The target is a bacterial nucleic acid binding OB-fold protein of the tRNA/helicase type.

Target sequence: MSTTVTGTIQRSDMGAGAWALTADDGTTYELHNAPKELLQPGKKVKVTGQIREDVMTIAMIGPVLEVRSFEPVSD

Starting Fv, numbered sequentially along each chain: VH: EVQLQQSGPELEKPGASVKISCKASGYTSTNSNDNWVKQSNGKSLEWIGNIDPESGGTSYNQKFKGRATLTVDKSSSTAYMQLKSLTSEDSAVYYCARRELDDTFNNYWGQGTTLTVSS VL: DIQMTQSPASLSASVGETVTITCRASKNILKLLAWYQQKQGKSPQLLVYNANKLAEGVPSRFSGSGSGTQFSLKINSLQPEDFGSYYCQHFFNQPLTFGGGTKLEIK

Folding the sequences together gives this model.
Amino acid sequence: MSTTVTGTIQRSDMGAGAWALTADDGTTYELHNAPKELLQPGKKVKVTGQIREDVMTIAMIGPVLEVRSFEPVSD
Amino acid sequence: EVQLQQSGPELEKPGASVKISCKASGYTSTNSNDNWVKQSNGKSLEWIGNIDPESGGTSYNQKFKGRATLTVDKSSSTAYMQLKSLTSEDSAVYYCARRELDDTFNNYWGQGTTLTVSS
Amino acid sequence: DIQMTQSPASLSASVGETVTITCRASKNILKLLAWYQQKQGKSPQLLVYNANKLAEGVPSRFSGSGSGTQFSLKINSLQPEDFGSYYCQHFFNQPLTFGGGTKLEIK
């Protein structure tokens, strides 16, 4: 499922250190394939990628979002 | 294959604390997550929280945050759930359950620990 | 919190019959749902994960289906060992809530 999600980057201690995106609607996604520039706690971003509808991970944070691109959010 | 052995039944007074253990034995994956679940009246299941047995990272159901504490002792392969400020509503069976990701999705449950809280 | 509404709460059936148990989520949870079986006096055991995938060792007479907000567990040709309680649980976001359970009894 391809989509664009706007939200805030967070770090989780689960697994080997998972990264998450908490969307404006409160949904939390586990980020996969995120470029290093994206991995800054508290960064507000608009991420474009693919939601994996049937993938569970050990971190149990939320649905997996496979990152394709991102852009920062002004303000 | 993993086996989870929980500590035995507990009888406590209101206001006390209890610490339930869950020892893992057998082969286990480093990609795992230990969940704690409360079963009330032999029926209702509630997720308490989980802990990564490698990193010690935790998440809690808000209903239990502040009263439940999850920890691990990696050297003994034992997870713990402490519940404090007990009331009679905490009387239940408590389970630990380990989820592992390998070639297949695996989910192992302990035998349960009965907690009775009475005056 | 995502509410999981499970129905029916109880069900009577005979050996050899086919039954279906349903679970509804209060929001779209994709396919991030599991089914568990709990026999009397025992701990729960995983039957289905990711809505429709059978756990290791689970007989093929069990099947899961659904996505989004509506999910079903079907048991074909009931066997004596299938009687007990069944629960769904979602894995979309925390807390990882369970359905209220379905008790499957012998008729």
């Amino acid at each position: 499922m391809s989509t664009t999600v706007t939200g805030t980057i967070q770090r989780s201690d689960m697994g080997a250190g998972a990264w998450a995106l908490t969307a404006d609607d409160g949904t939390t996604y586990e980020l996969h394939n995120a470029p290093k520039e994206l991995l800054q706690p508290g960064k507000k971003v608009k991420v474009t990628g693919q939601i994996r509808e049937d993938v569970m991970t050990i971190a149990m944070i939320g649905p997996v979002l496979e990152v394709r691109s991102f852009e920062p959010v002004s303000d | 294959e993993v086996q989870l052995q929980q500590s035995g039944p507990e009888l406590e007074k209101p206001g006390a604390s209890v610490k339930i253990s869950c020892k893992a034995s057998g082969y286990t994956s480093t990609n795992s997550n230990d969940n704690w679940v409360k079963q009330s009246n032999g029926k209702s299941l509630e997720w308490i929280g989980n802990i990564d047995p490698e990193s010690g990272g935790t998440s809690y159901n808000q209903k239990f945050k502040g009263r439940a504490t999850l920890t691990v002792d990696k050297s003994s392969s034992t997870a713990y759930m402490q519940l404090k400020s007990l009331t009679s509503e905490d009387s239940a069976v408590y389970y630990c359950a380990r989820r592992e990701l390998d070639d297949t999705f695996n989910n192992y449950w302990g035998q349960g620990t009965t907690l009775t809280v009475s005056s | 919190d995502i509410q999981m509404t499970q129905s029916p709460a109880s069900l009577s059936a005979s050996v050899g019959e086919t039954v279906t148990i349903t679970c509804r989520a209060s929001k779209n949870i994709l396919k991030l749902l599991a089914w568990y079986q709990q026999k009397q006096g025992k701990s729960p055991q995983l039957l289905v994960y990711n809505a429709n995938k059978l756990a290791e060792g689970v007989p093929s007479r069990f099947s899961g289906s659904g996505s989004g907000t509506q999910f079903s567990l079907k048991i074909n040709s009931l066997q004596p060992e299938d009687f007990g309680s069944y629960y769904c649980q979602h894995f979309f976001n925390q807390p990882l809530t369970f359905g209220g359970g379905t008790k499957l009894e012998i008729k």

All structures and binding effects here are computed predictions, not measurements.

The first mutant, VH N35L, D52S and L101M, is predicted to improve binding over the starting Fv. The contacts hardly change. VH L35 lies against target M60 as the asparagine did, and VH S52 keeps the aspartate's contact with target M14 and its hydrogen bond to the G15 backbone. VH M101 holds target I58 but lets go of T57, while VL L32 loses target D54. One plausible gain is that serine makes the same hydrogen bond without burying a charge, though the edits cannot be separated. All three carry forward as the parent.

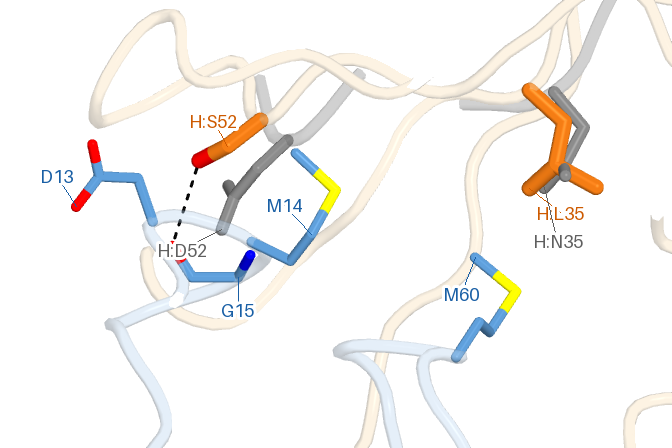
VH D52S and N35L with target D13, M14, G15 and M60, with old side chains in gray, new ones in orange and target residues in blue. Only one of the repeated predictions is pictured each time, with dashes for its possible hydrogen bonds; the text counts only contacts that most of the models share.

Adding VH S32H and S55R gives a mutant that scores above the parent. In CDR-H2, VH S55 hydrogen-bonded to the backbone of target D13. The arginine forms a salt bridge with the D13 side chain and rests against A16, and neighbouring VH E54 now reaches A16 too. These gains seem to outweigh the nearby positive charge of target R11. VH 32 only grazes the target as either residue, so arginine is the likelier contributor. Both edits join the parent.

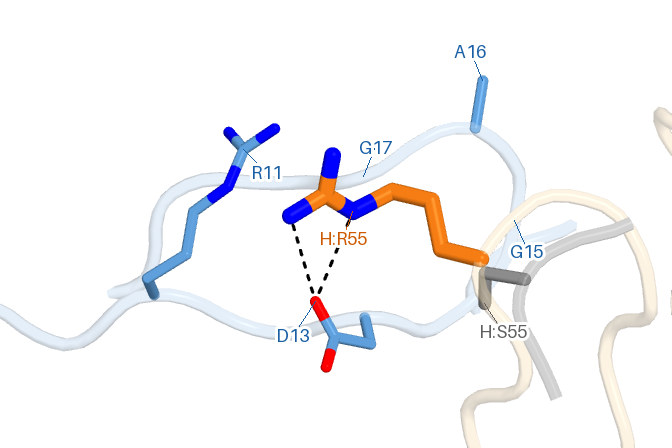
VH S55R with target R11, D13, G15, A16 and G17.

VH S59D with VL L32G and L96Q is predicted to impair binding severely. Glycine removes the VL side chain that covered target P63, and VL Q96 puts a polar amide against hydrophobic target M60. VH N33 and L35 also come off M60, with N33 shifting toward target M14 and G15. VH D59 makes firmer contact with M14 than serine did, but the poorer cover for M60 and P63 probably matters more. The parent stays.

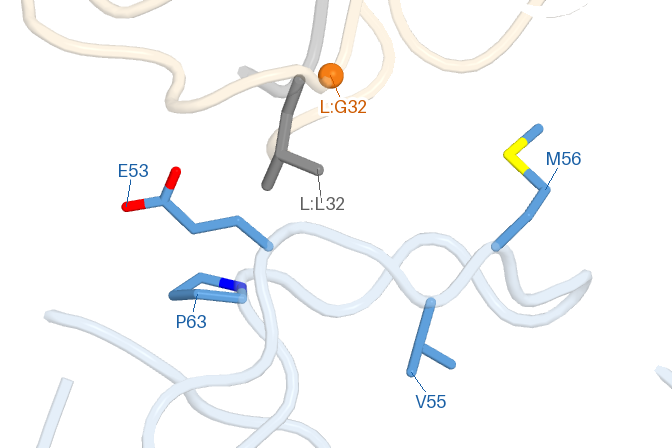
VL L32G with target E53, V55, M56 and P63.

The mutant carrying VH N31Y, VL N50W and VL F92Y scores far below the parent. VH Y31 settles on target A16, which asparagine only brushed, and VL Y92 keeps the phenylalanine's contacts with target T27 and P63. The larger change is in CDR-L2, where VL W50 retains target M56 but gives up both the packing and the backbone hydrogen bond at D54. VL K31 also loses target E53 and D54. Tryptophan may be too bulky beside this loop, although it is not tested alone.

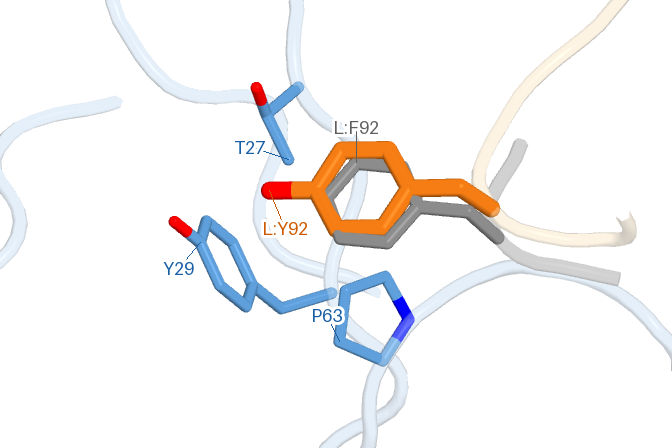
VL F92Y with target T27, Y29 and P63.

Pairing VH S59R with VL L32G brings a large predicted loss of binding. VH R59 gains a hydrogen bond to target S12 and packs against M14, which serine scarcely reached. VL G32 again leaves target P63, and adjacent VL K31 detaches from target E53 and D54. Both mutants with this glycine do badly, suggesting that leucine fills space and steadies CDR-L1. Both also put a charge at VH 59, however, so that could share the blame.

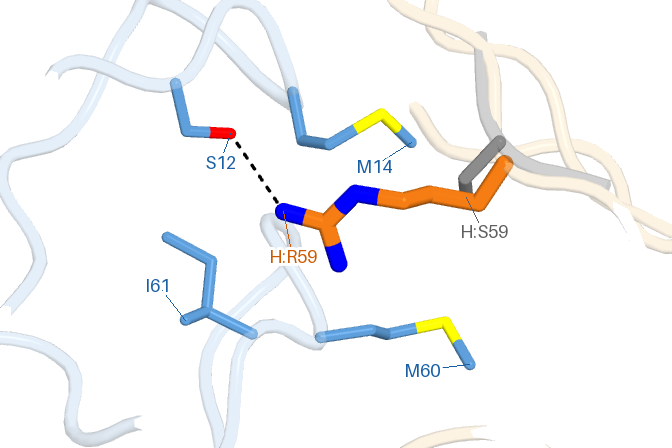
VH S59R with target S12, M14, M60 and I61.

With VH R55W and VL N50D, the mutant falls far below the parent. Tryptophan lies on target G15 and A16 and hydrogen-bonds to the G15 backbone, but it cannot replace the salt bridge to D13. VL D50 still touches target D54 and M56, with its backbone hydrogen bond moving from D54 to M56. The design thus removes a positive charge near one target aspartate and adds a negative charge near another, and either could be costly.

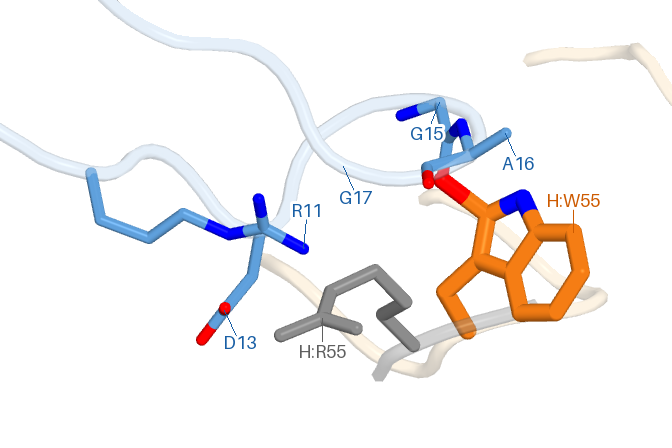
VH R55W with target R11, D13, G15, A16 and G17.

VH R55S plus VL F92L is predicted to weaken binding sharply. Serine trades the salt bridge for its original hydrogen bond to the target D13 backbone, and VH E54 leaves target A16. In CDR-L3, VL L92 keeps target P63 and gains a backbone-to-backbone hydrogen bond with G62, but no longer reaches T27. Next door, VL N93 loses its hydrogen bonds to the backbone of target T28 and I61. The aromatic ring may help seat this loop.

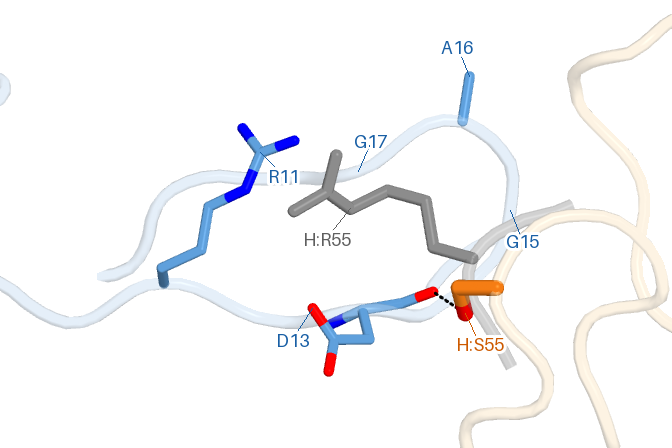
VH R55S with target R11, D13, G15, A16 and G17.

Next come VH S52D, VH R55S and VL N93R, which together score well below the parent, a large drop. The VH edits restore the starting CDR-H2, keeping backbone hydrogen bonds to target D13 and G15 but losing the salt bridge and the A16 contacts. VL R93 only skims target G26, where asparagine bonded to the backbone of T28 and I61. A short amide seems to fit this spot better than a long, charged side chain, though the reversions may explain much of the loss.

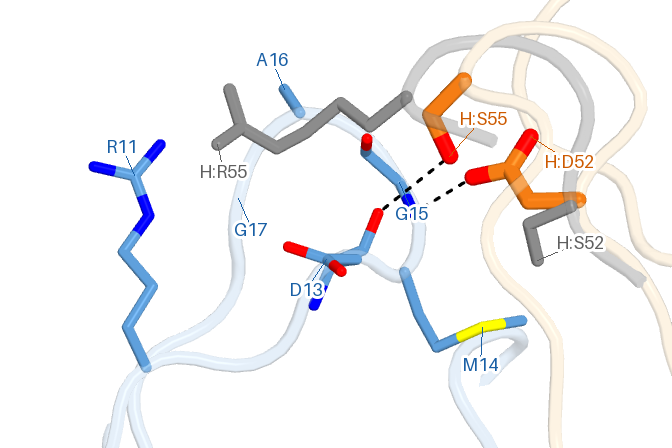
VH R55S and S52D with target R11, D13, M14, G15, A16 and G17.

Combining VH S52D, E54F and F105Y is predicted to impair binding greatly. VH D52 makes only glancing contact with target M14 and G15, and the hydrogen bond is gone. VH F54 finds no stable partner, whereas glutamate sat on target A16. Although VH R55 is unedited, it loses target D13, so the salt bridge appears to depend on how its neighbours position the loop. VH Y105 contacts target M56 just as phenylalanine did, which makes CDR-H2 the more likely source of trouble.

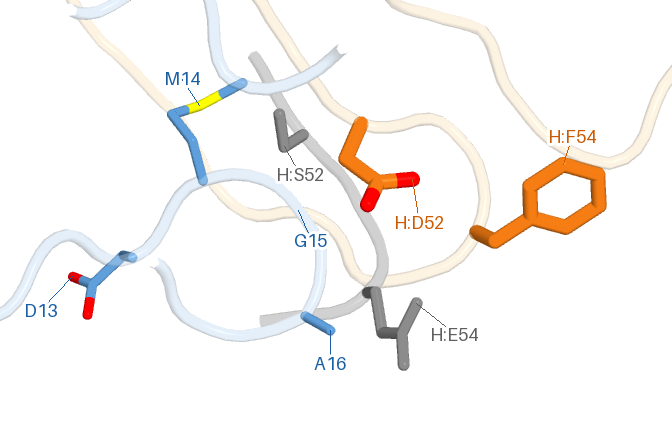
VH S52D and E54F with target D13, M14, G15 and A16.

A mutant with VL L30R, N50I and F91L scores about level with the parent. VL R30 exchanges target P63 for I51 and forms a salt bridge with E53. VL I50 packs against target D54 and M56 without the hydrogen bond, and VL L91 keeps target M56 but loses M60. Elsewhere, VH R99 gains a hydrogen bond to the target M56 backbone, VL L96 leaves target M60, and VL K31 leaves target E53 and D54. Gains may be cancelling losses, and the VL K31 contacts and VL 50 hydrogen bond look dispensable in this setting. These edits are not kept.

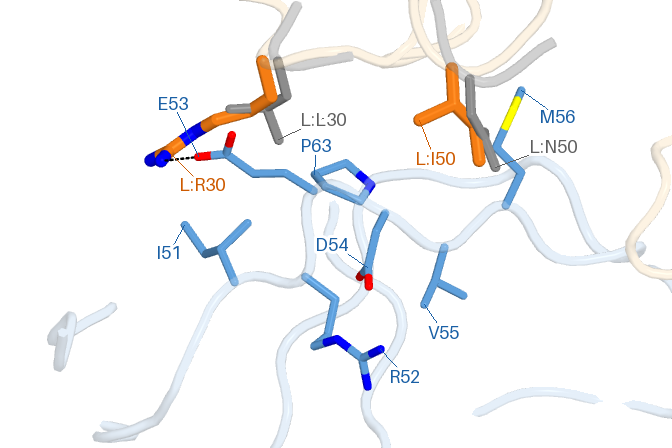
VL N50I and L30R with target I51, R52, E53, D54, V55, M56 and P63.

Predicted binding declines with VL L30F and L96S. Phenylalanine retains the leucine's contacts with target E53 and P63 and adds I51. The small VL S96 hardly reaches target M60, however, and VH N33, L35 and R99 all lose that methionine as well. As in the VL L96Q mutant, VH N33 shifts toward target M14 and G15. Both polar replacements come with the same rearrangement, suggesting that VL L96 helps form the pocket for M60.

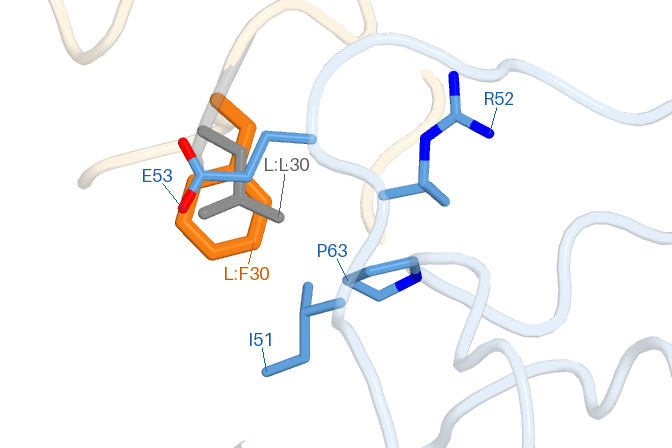
VL L30F with target I51, R52, E53 and P63.

VH N33R together with R55S scores far below the parent. VH R33 spreads across target M14, I58 and M60, hydrogen-bonding to the backbone of M14 instead of I58. CDR-H2 meanwhile loosens: VH S55 is barely in contact, VH S52 loses target G15 and its hydrogen bond, and VH E54 loses target A16. The long arginine may crowd this loop away from the target, compounding the missing salt bridge to D13.

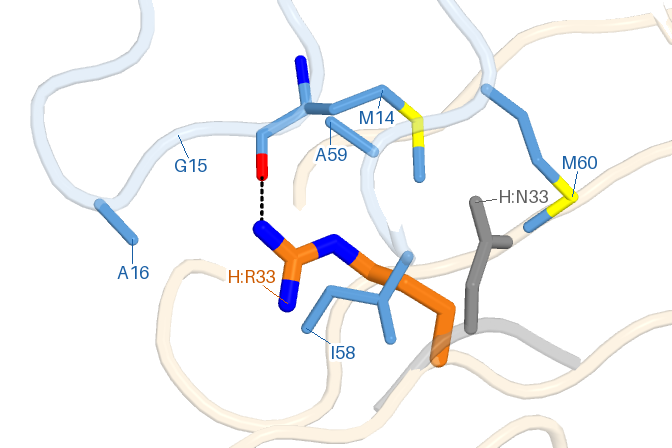
VH N33R with target M14, G15, A16, I58, A59 and M60.

The combination of VH L35N and R99Y is predicted to improve binding. In CDR-H3, tyrosine takes over the arginine's contact with target M60, and an aromatic face is generally a good partner for methionine. VH F105 gains target I58, and the framework residue VL Y49 gains target M56. VH N35, the starting residue, only brushes M60, so leucine is not required there in this setting. Tyrosine is the more plausible driver, although it is not isolated. This mutant becomes the parent.

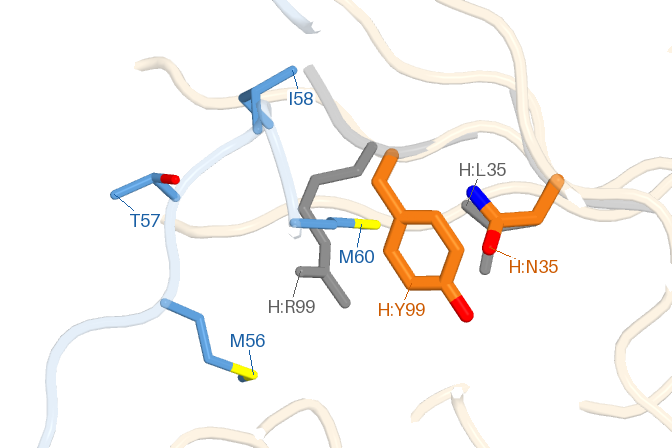
VH R99Y and L35N with target M56, T57, I58 and M60.

On this parent, VH R55S with VL F92L again scores far lower. Serine replaces the target D13 salt bridge with a backbone hydrogen bond, and leucine gives up target T27 while keeping P63 and bonding to the G62 backbone. VH N33, E54 and F105 lose target M60, A16 and I58, respectively. This time VL N93 keeps its hydrogen bonds, so their loss is not needed to explain the poor showing of this pair.

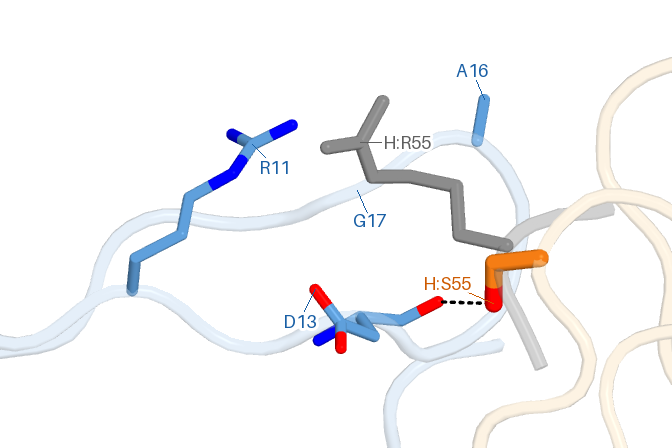
VH R55S with target R11, D13, A16 and G17.

VH S52T and VL N50D are together predicted to impair binding. Threonine reproduces the serine's contacts with target M14 and G15, though VH E54 slips off target A16. VL D50 keeps the hydrogen bond to the target M56 backbone and adds contact with V55, but loses the bond to the D54 backbone, which VL K53 picks up. VL N93 also loses its bonds to target T28 and I61, a distant change with no obvious explanation. Both mutants with VL D50 fare poorly, consistent with repulsion from target D54.

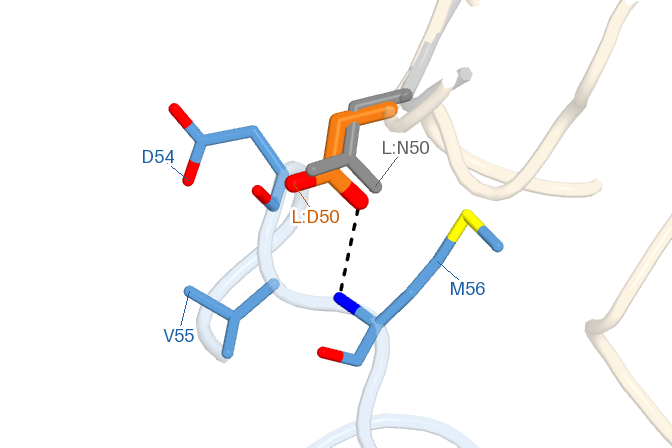
VL N50D with target D54, V55 and M56.

The best design overall is the parent produced by VH L35N and R99Y. It differs from the start by VH S32H, D52S, S55R, R99Y and L101M, with VL unchanged. It scores far above the starting Fv, and its interface is predicted with confidence.

Final sequence: VH: EVQLQQSGPELEKPGASVKISCKASGYTSTNHNDNWVKQSNGKSLEWIGNISPERGGTSYNQKFKGRATLTVDKSSSTAYMQLKSLTSEDSAVYYCARYEMDDTFNNYWGQGTTLTVSS VL: DIQMTQSPASLSASVGETVTITCRASKNILKLLAWYQQKQGKSPQLLVYNANKLAEGVPSRFSGSGSGTQFSLKINSLQPEDFGSYYCQHFFNQPLTFGGGTKLEIK

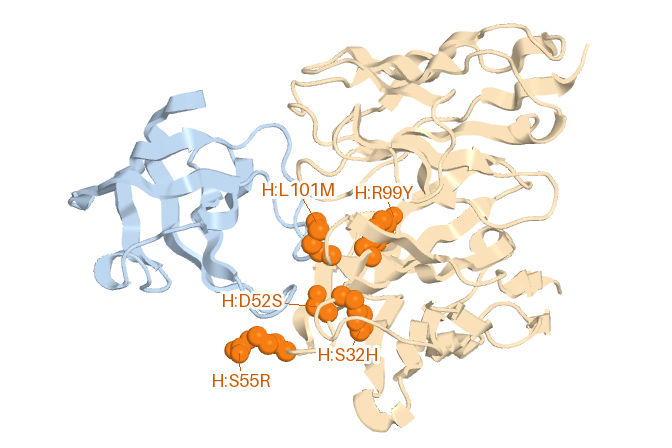
The final complex, with the target in pale blue, the Fv in pale orange and side chains that differ from the start as orange spheres.

The predictions favor a binder that covers the target's hydrophobic M56, I58 and M60 with aromatic and aliphatic side chains. Here these are VH Y99, M101 and F105 and VL Y49, F91 and L96, with the compact VH N33 bonding to the target I58 backbone. At the target's D13 to A16 loop, they favor a small, neutral hydrogen-bonding residue at VH 52 and arginine at VH 55 to pair with target D13, with VH E54 alongside. Around target T27 and P63, they favor leucine at VL 32, phenylalanine at VL 92 and a short amide at VL 93 for the exposed target backbone. VL 30 appears more flexible, and VL 50 seems best kept neutral and moderate in size.

The changes to avoid are those that disfavor predicted binding in these mutants: polar residues at VL 96, glycine at VL 32, aspartate or tryptophan at VL 50, arginine at VH 33 or VL 93, and anything that breaks the salt bridge to target D13. Every mutant combines edits, so these preferences are inferences, firmest where the same pattern recurs.